Engineer: The site I want to cover mixes exposed aromatic rings on a helix with charged side chains and nearby strands. How does a nanobody bury the greasy parts without leaving polar groups unpartnered? My target is an MPN domain-containing protein from Deinococcus.

Target sequence: MILRIPEVLWKELWSHAFRDAPRECVGLLAGNGNLVQAVYPLINVAHDPTRQYFADPQRLVRAMKVMQSEGMELLGIYHSHPNGPSVPSMTDVRNAEYDVPYLILNLRDAEVGAYLLPSKEQVDVQVA

Starting nanobody: QVQLQESGGGLVQAGGSLRLSCAASGNTFSIFINGWYRQAPGKERELVASITDDGSTNYADSVKGRFTISRDNAKNTVYLQMNSLKPEDTAVYYCAALSPDPDDTTRKRVKAKFYWGQGTQVTVSS

Here is the predicted structure of the unmutated complex.
């Protein structure tokens, strides 16, 4: 499985992660097939947002509706680890609700990992 | 490659101001985020401020209203204006830049690279 992300959207992911640090950021990747066409930044409303993420449910539902109205589907979910690592935490695995790649932006080491959860199978990401 | 050089650190009394500069050289046009980090003794390095290539800025809560990041694209220089300094601001301050990794030879091109300066000491006395 390969997820393709245009360079301009790739830069938006990092910009969101830097903007929200030291809080974890969270958002959605939308498009068709394996090509990301839009990024939907969300708001992290977790109780401990420097160590966890939980997307604001109202913004999540709104983003999903907009995505559908534009003929797109959910292709991935991203969040950041401001202090690393680029692998999912036990909390990330337990809380995964969607059958799409989870991208983890590691701000400490400038690395990205992408995984299917809960299996932790790695997903290849290609920036175009 | 990108090289970063900080200047402007030093000793200052509480309530004072300093302006840090970070001059970038090399392949600077691929940089899409600049930041200032600091590391106090015995603590982890923390993000203080960042600025993106579109001009958006972000600050740690502990410095909001006192510190300002800015960028002069003609000089390839990023600044941190630090006002109302407190003893708690004492740290080594590092400038950082994020770009696509030039050594990523894969067609995936998912890697980014941080570039770091050597750091400049800021000491705020009571």
């Amino acid at each position: 499985m390969i997820l393709r992300i245009p360079e301009v959207l790739w830069k938006e992911l990092w910009s969101h992660a830097f903007r929200d640090a030291p809080r974890e950021c969270v958002g959605l990747l939308a498009g068709n097939g394996n090509l990301v066409q839009a990024v939907y930044p969300l708001i992290n409303v977790a109780h401990d947002p420097t160590r966890q993420y939980f997307a604001d449910p109202q913004r999540l539902v709104r983003a999903m509706k907009v995505m559908q109205s534009e003929g797109m589907e959910l292709l991935g979910i991203y969040h950041s680890h401001p202090n690393g690592p680029s692998v999912p935490s036990m909390t990330d695995v337990r809380n995964a609700e969607y059958d799409v790649p989870y991208l983890i932006l590691n701000l400490r080491d400038a690395e990205v990992g992408a995984y299917l959860l809960p299996s932790k199978e790695q997903v290849d990401v290609q920036v175009a | 490659q990108v090289q970063l050089q900080e200047s402007g650190g030093g000793l200052v009394q509480a309530g004072g101001s300093l302006r840090l500069s970070c001059a970038a050289s090399g392949n600077t046009f691929s940089i899409f985020i600049n930041g200032w980090y600091r590391q106090a003794p015995g603590k982890e390095r923390e993000l203080v401020a960042s600025i993106t290539d579109d001009g958006s800025t972000n600050y740690a809560d502990s410095v909001k209203g006192r510190f300002t990041i800015s960028r002069d694209n003609a000089k390839n220089t990023v600044y941190l204006q630090m006002n109302s300094l407190k003893p708690e601001d004492t740290a080594v301050y590092y400038c950082a830049a994020l770009s696509p990794d030039p050594d990523d030879t894969t067609r995936k091109r998912v890697k980014a690279k941080f570039y770091w300066g050597q750091g400049t000491q800021v000491t705020v006395s009571s």

Analyst: All structures and binding effects discussed here are predictions, not measurements. Numbering runs sequentially along each chain, with no antibody scheme. In the starting model, the binder's CDR1 and nearby residues cover the target's helical W14 and F18, while CDR3 reaches strand residues D124, V125 and V127. Each design is compared with the parent, the best design so far.

Engineer: Would ordering F32L+T52N+L98Q give me a better binder than I have now?

Analyst: No, a far worse one is predicted. In the parent, F32 of CDR1 rests on the target's K11 and W14, L98 of CDR3 covers W14 and F18, and T52 of CDR2 grazes S15. The variant has no reliable docked position. Removing a ring and putting an amide against the aromatic patch could both hurt, but their effects can't be separated.

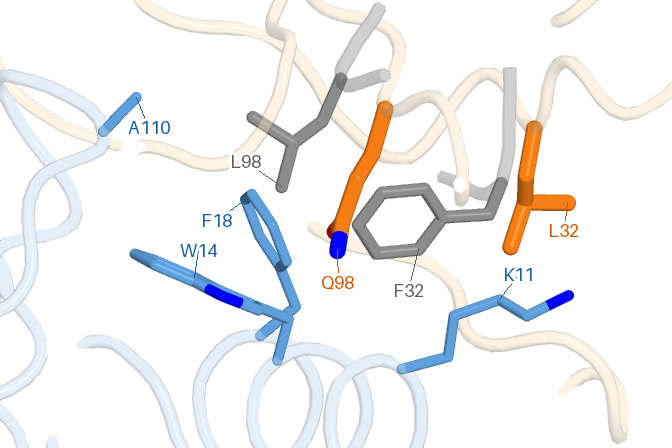
Binder mutations L98Q and F32L near target K11, W14, F18 and A110, with old side chains gray, new ones orange and target residues blue. The close-ups each come from a single predicted structure, whose polar contacts are dashed; the text goes by what most predictions agree on, which may be fewer bonds.

Engineer: What should I33V do to complex formation?

Analyst: It is predicted to leave it essentially unaffected. I33 in CDR1 touches the target's W14, S15 and F18, whereas the shorter valine reaches only F18. The binder's K108 loses its salt bridge, but new contacts elsewhere, including binder P100 against target K11, may compensate. The parent stays.

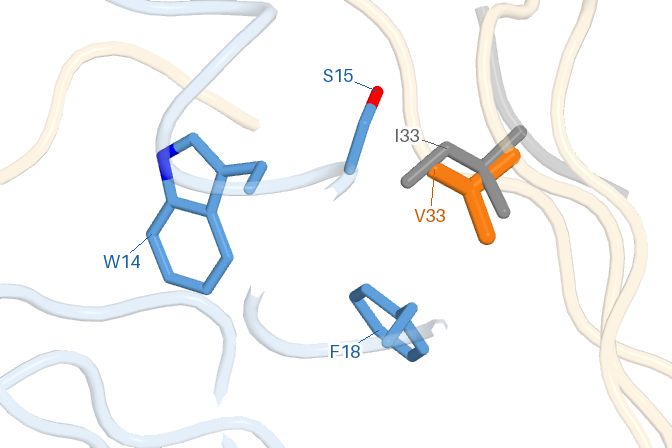
Binder I33V beside target W14, S15 and F18.

Engineer: Will K108G let the binder engage the target more strongly?

Analyst: Yes, far more strongly in the prediction, and it becomes the parent. This CDR3 lysine had a salt bridge to the target's D124 and a backbone hydrogen bond to V127. Glycine only brushes that region, and the binder shifts. Its F114 leaves target F18, while framework Y37 and R45 hydrogen-bond to the backbones of target L107 and R108, and framework E44 pairs with R108's charge. I infer that the benefit lies in the new seating, which glycine's flexibility may help the loop reach.

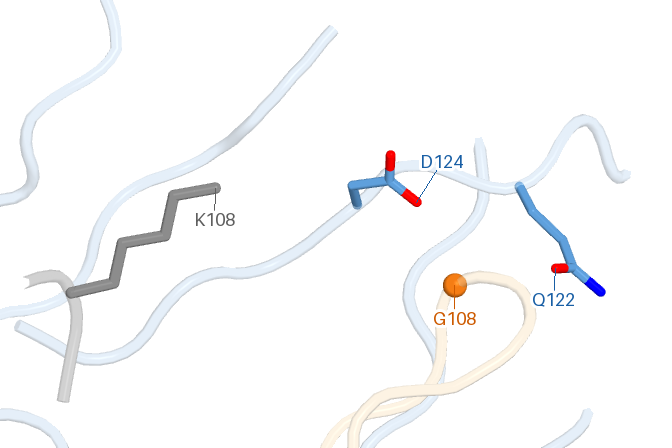
Binder K108G near target Q122 and D124, with the old binder laid onto the new pose.

Engineer: Briefly, how does T52V change binding?

Analyst: It boosts predicted binding and is carried forward. Threonine only skimmed the target's S15 and R19. Valine, with a methyl in place of the hydroxyl, settles against S15, and the binder's D54 gains a salt bridge to R19. A small nonpolar group probably sits more comfortably against this helix face.

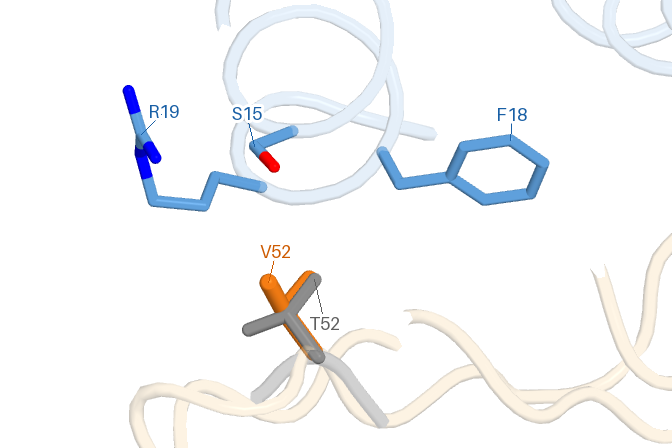
Binder T52V with target S15, F18 and R19.

Engineer: Is the V110I variant a stronger binder than the parent?

Analyst: No, it is computed to be equivalent. This CDR3 valine lies against the target's W10 and V125, and its backbone hydrogen-bonds to V112. Isoleucine keeps all that and reaches Q126 and V127, but the extra reach brings no clear benefit, so valine stays.

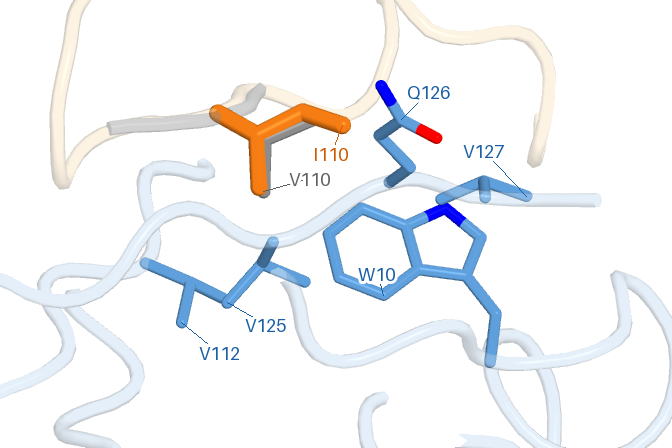
Binder V110I among target W10, V112, V125, Q126 and V127.

Engineer: Would I get a better binder by ordering S56D+N58L+R109K?

Analyst: No, the prediction is much worse. In the parent's CDR2, S56 and N58 lean on the target's R19, and N58 hydrogen-bonds to the backbone of F18 and R19. In CDR3, R109 forms a salt bridge with target E111 and a hydrogen bond with Y115. The variant finds no dependable placement. Lysine keeps the charge but lacks arginine's broad hydrogen-bonding head, which might matter, though either CDR2 mutation could also be responsible.

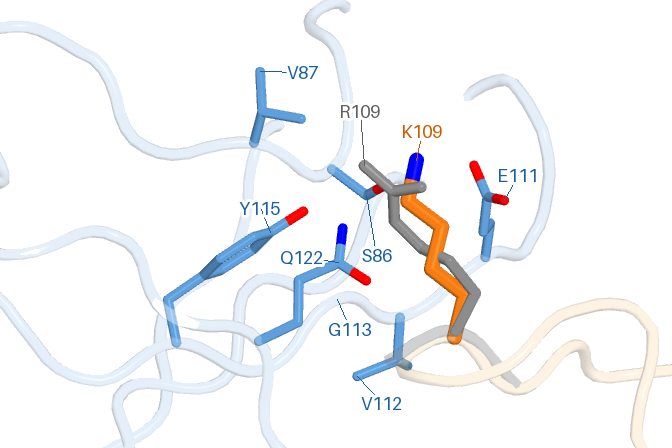
Binder R109K near target S86, E111 and Y115.

Engineer: What is the forecast for complex formation with F114M?

Analyst: It is predicted to be about unchanged, and the parent stands. The binder's F114, late in CDR3, contacts the target's D109 and A110. Methionine keeps only A110, suggesting that a nonpolar chain serves as well as a ring.

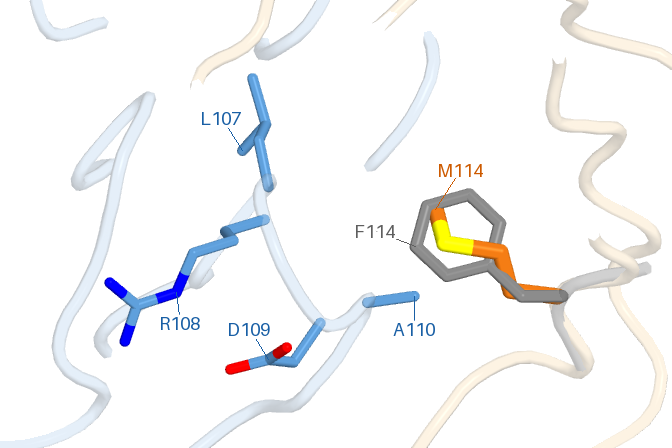
Binder F114M beside target L107, R108, D109 and A110.

Engineer: Does T28I+V110I+F114M make the binder engage more strongly?

Analyst: No, about as strongly in the model. Position 28 in CDR1 makes no lasting contact as either residue. The binder's I110 keeps valine's partners, and M114 again holds only target A110. Framework Y37 gains contact with target R108, but that doesn't displace the parent.

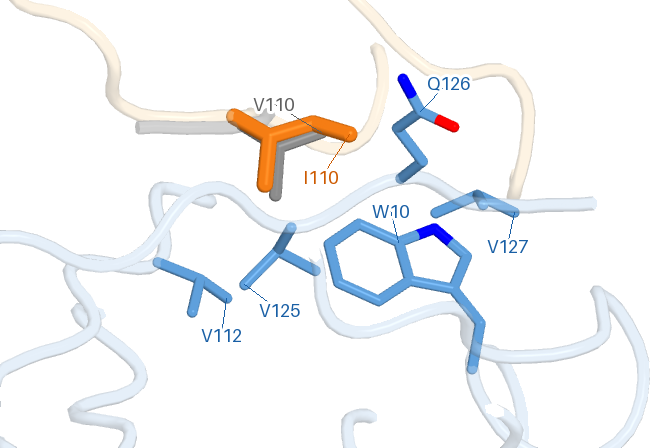
The binder's V110I mutation with target W10, V112, V125, Q126 and V127.

Engineer: What does N34M+G108K+F114I do to binding?

Analyst: It leaves predicted binding as is, so the parent stays. Position 34 in CDR1 has no steady target partner before or after, and binder I114 retains target A110. The restored lysine rests on target Q122 and D124, replacing glycine's backbone hydrogen bonds to A114 and D124, and the framework bonds survive. Glycine is therefore not indispensable in this background, and the contacts don't explain why removing lysine mattered so much earlier.

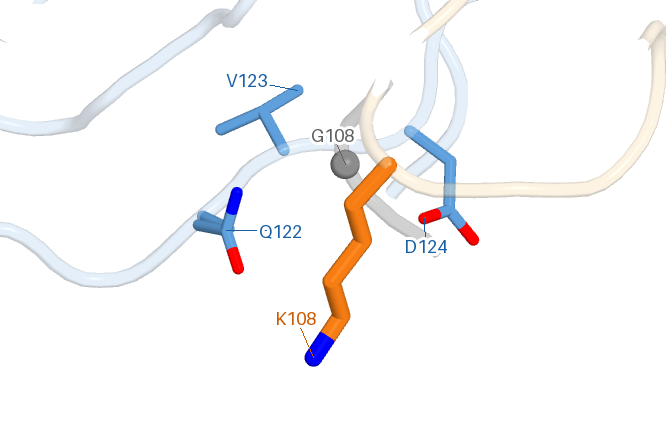
Binder G108K near target Q122, V123 and D124.

Engineer: Is I33W+V52E+G108V stronger than the parent?

Analyst: No, it is predicted to be far weaker. The binder's W33 keeps target F18 but loses W14. Its E52 gains a hydrogen bond to S15 and a salt bridge to R19, while V108 touches Q122 without glycine's backbone bonds. The framework's polar links to target L107 and R108 disappear. Bulk at 33, charge at 52 or branching at 108 could each disturb the seating, and a new salt bridge doesn't rescue the combination.

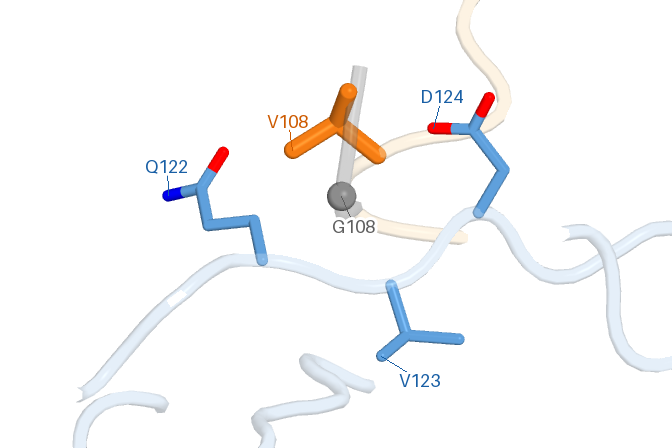
Binder G108V near target Q122, V123 and D124.

Engineer: Would ordering F114E improve on what I have?

Analyst: No, it is expected to bind worse. Glutamate still touches the target's A110 but leaves D109, and the binder's A112 comes off target W10. An unfavorable approach between binder R45 and target R108 also disappears, evidently without making up the difference. Since methionine is tolerated, as is isoleucine in combination, the likely trouble is a negative charge on a nonpolar spot beside acidic D109.

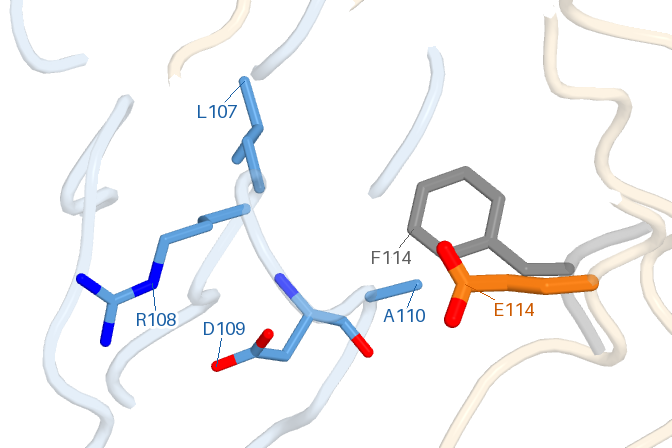
Binder F114E beside target L107, R108, D109 and A110.

Engineer: How should N58A+V110I+F114M affect complex formation?

Analyst: Complex formation is predicted to be favored, and this becomes the parent. Alanine gives up N58's hydrogen bonds to the target backbone and only grazes F18, R19 and A21. The binder's I110 keeps target W10, V125 and V112, and M114 keeps A110. Those two mutations were neutral singly and alongside T28I, which points toward N58A, although it never appears alone. Perhaps a small side chain eases the fit, but the contacts show no clear gain.

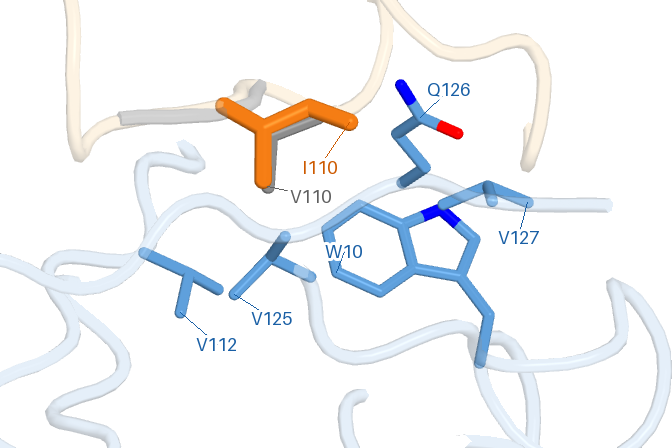
Binder V110I against target W10, V112, V125, Q126 and V127.

Engineer: Will D54E+P102I+I110L give stronger engagement?

Analyst: No, predicted strength is about the same, and the parent remains. The binder's E54 preserves the salt bridge to target R19, and L110 preserves isoleucine's contacts. In CDR3, I102 adds target W10 to proline's contact with V127. Each mutation keeps the broad chemistry of its position, which may explain the tolerance.

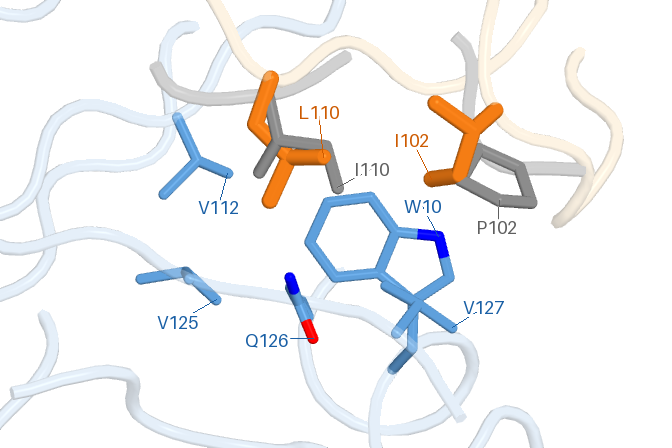
Binder I110L and P102I near target W10, V112, V125, Q126 and V127.

Engineer: How does Y59V change binding?

Analyst: Predicted binding stays as it is, and so does the parent. Tyrosine and valine at this CDR2 position both just brush the target's A21 and P22, so the ring seems to contribute little.

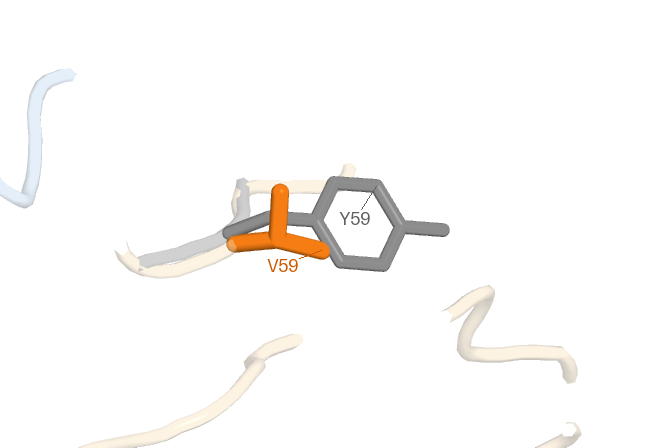
Binder Y59V, with no target residue close enough to be drawn.

Engineer: Is the V52L variant stronger than the parent?

Analyst: No, it is modelled as equivalent and isn't kept. In this parent, V52 only lightly meets the target's S15, F18 and R19. Leucine presses on S15 and R19, and binder L98 gains F18, but binder S50 and S56 lose F18 and R19 respectively. The larger side chain appears to redistribute packing without improving it.

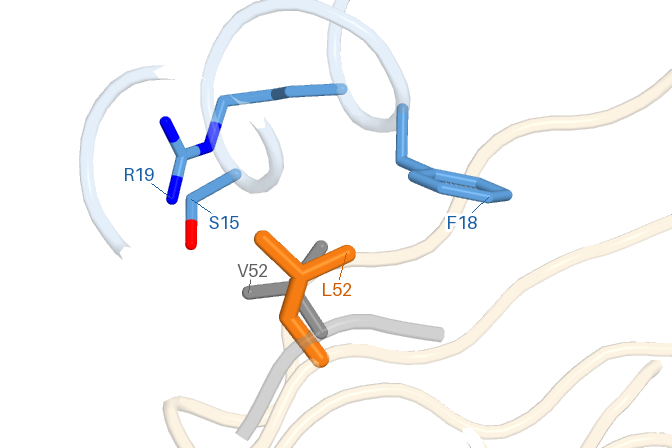
Binder V52L with target S15, F18 and R19.

Engineer: Would ordering Y59M get me a better binder?

Analyst: No, an equivalent one is predicted, leaving the parent in place. Like tyrosine and valine, methionine makes only glancing contact with the target's A21 and P22, as fits a position on the rim.

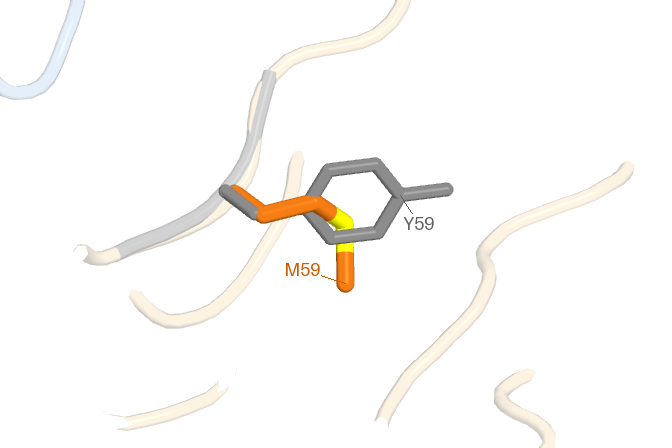
Binder Y59M, with no target residue near enough to be shown.

Engineer: What do you expect of I110L on its own for complex formation?

Analyst: It is predicted to be unaffected, so isoleucine stays. Leucine keeps the packing on target W10 and V125 and the backbone bond to V112, and adds Q126. This spot seems to accept valine, isoleucine and leucine about equally.

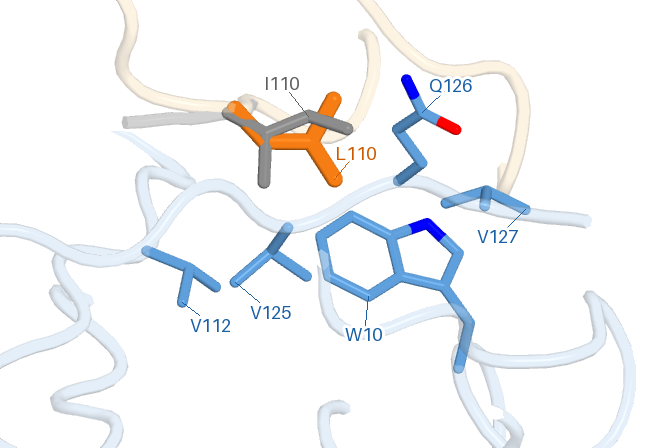
Binder I110L among target W10, V112, V125, Q126 and V127.

Engineer: Which design comes out best overall?

Analyst: The one carrying T52V+N58A+K108G+V110I+F114M. It is predicted to bind far better than the start, with a confidently modelled interface.

Final nanobody: QVQLQESGGGLVQAGGSLRLSCAASGNTFSIFINGWYRQAPGKERELVASIVDDGSTAYADSVKGRFTISRDNAKNTVYLQMNSLKPEDTAVYYCAALSPDPDDTTRGRIKAKMYWGQGTQVTVSS

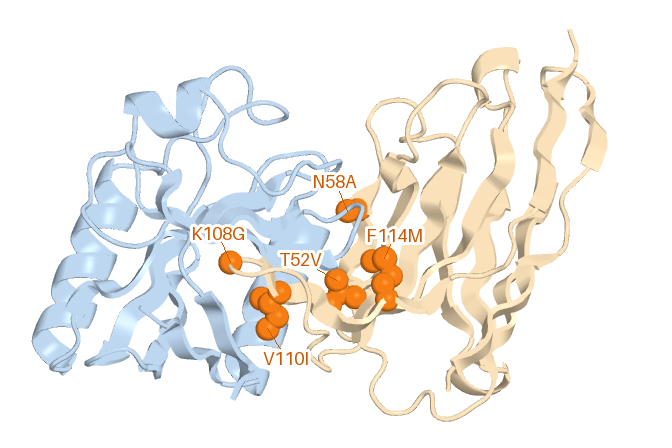
The whole final complex, with the target pale blue, the binder pale orange and side chains that differ from the start as orange spheres.

Engineer: So what does this target want from a binder?

Analyst: The predictions favor nonpolar cover for the target's W10, W14 and F18, supplied by binder F32, I33, L47, L98, A112 and an aliphatic residue at 110. They also favor CDR3 lying along the target strands, with binder 108, 110 and 112 making backbone hydrogen bonds to target A114, V112 and A110 respectively. Glycine suits 108, although lysine is tolerated in one later combination.

Around that core, the best model pairs binder D54 with target R19, R109 with E111, E44 with R108, and R45 with D109, while framework Y37 and R45 bond to the target backbone. On the binder, the predictions favor valine or leucine at 52, probably a small residue at 58, and a nonpolar one at 114, while 59 is permissive. They argue against glutamate at 114 and, less specifically, against combined mutations that thin the aromatic patch's cover or undo the framework's bonds, even when a new salt bridge comes in exchange.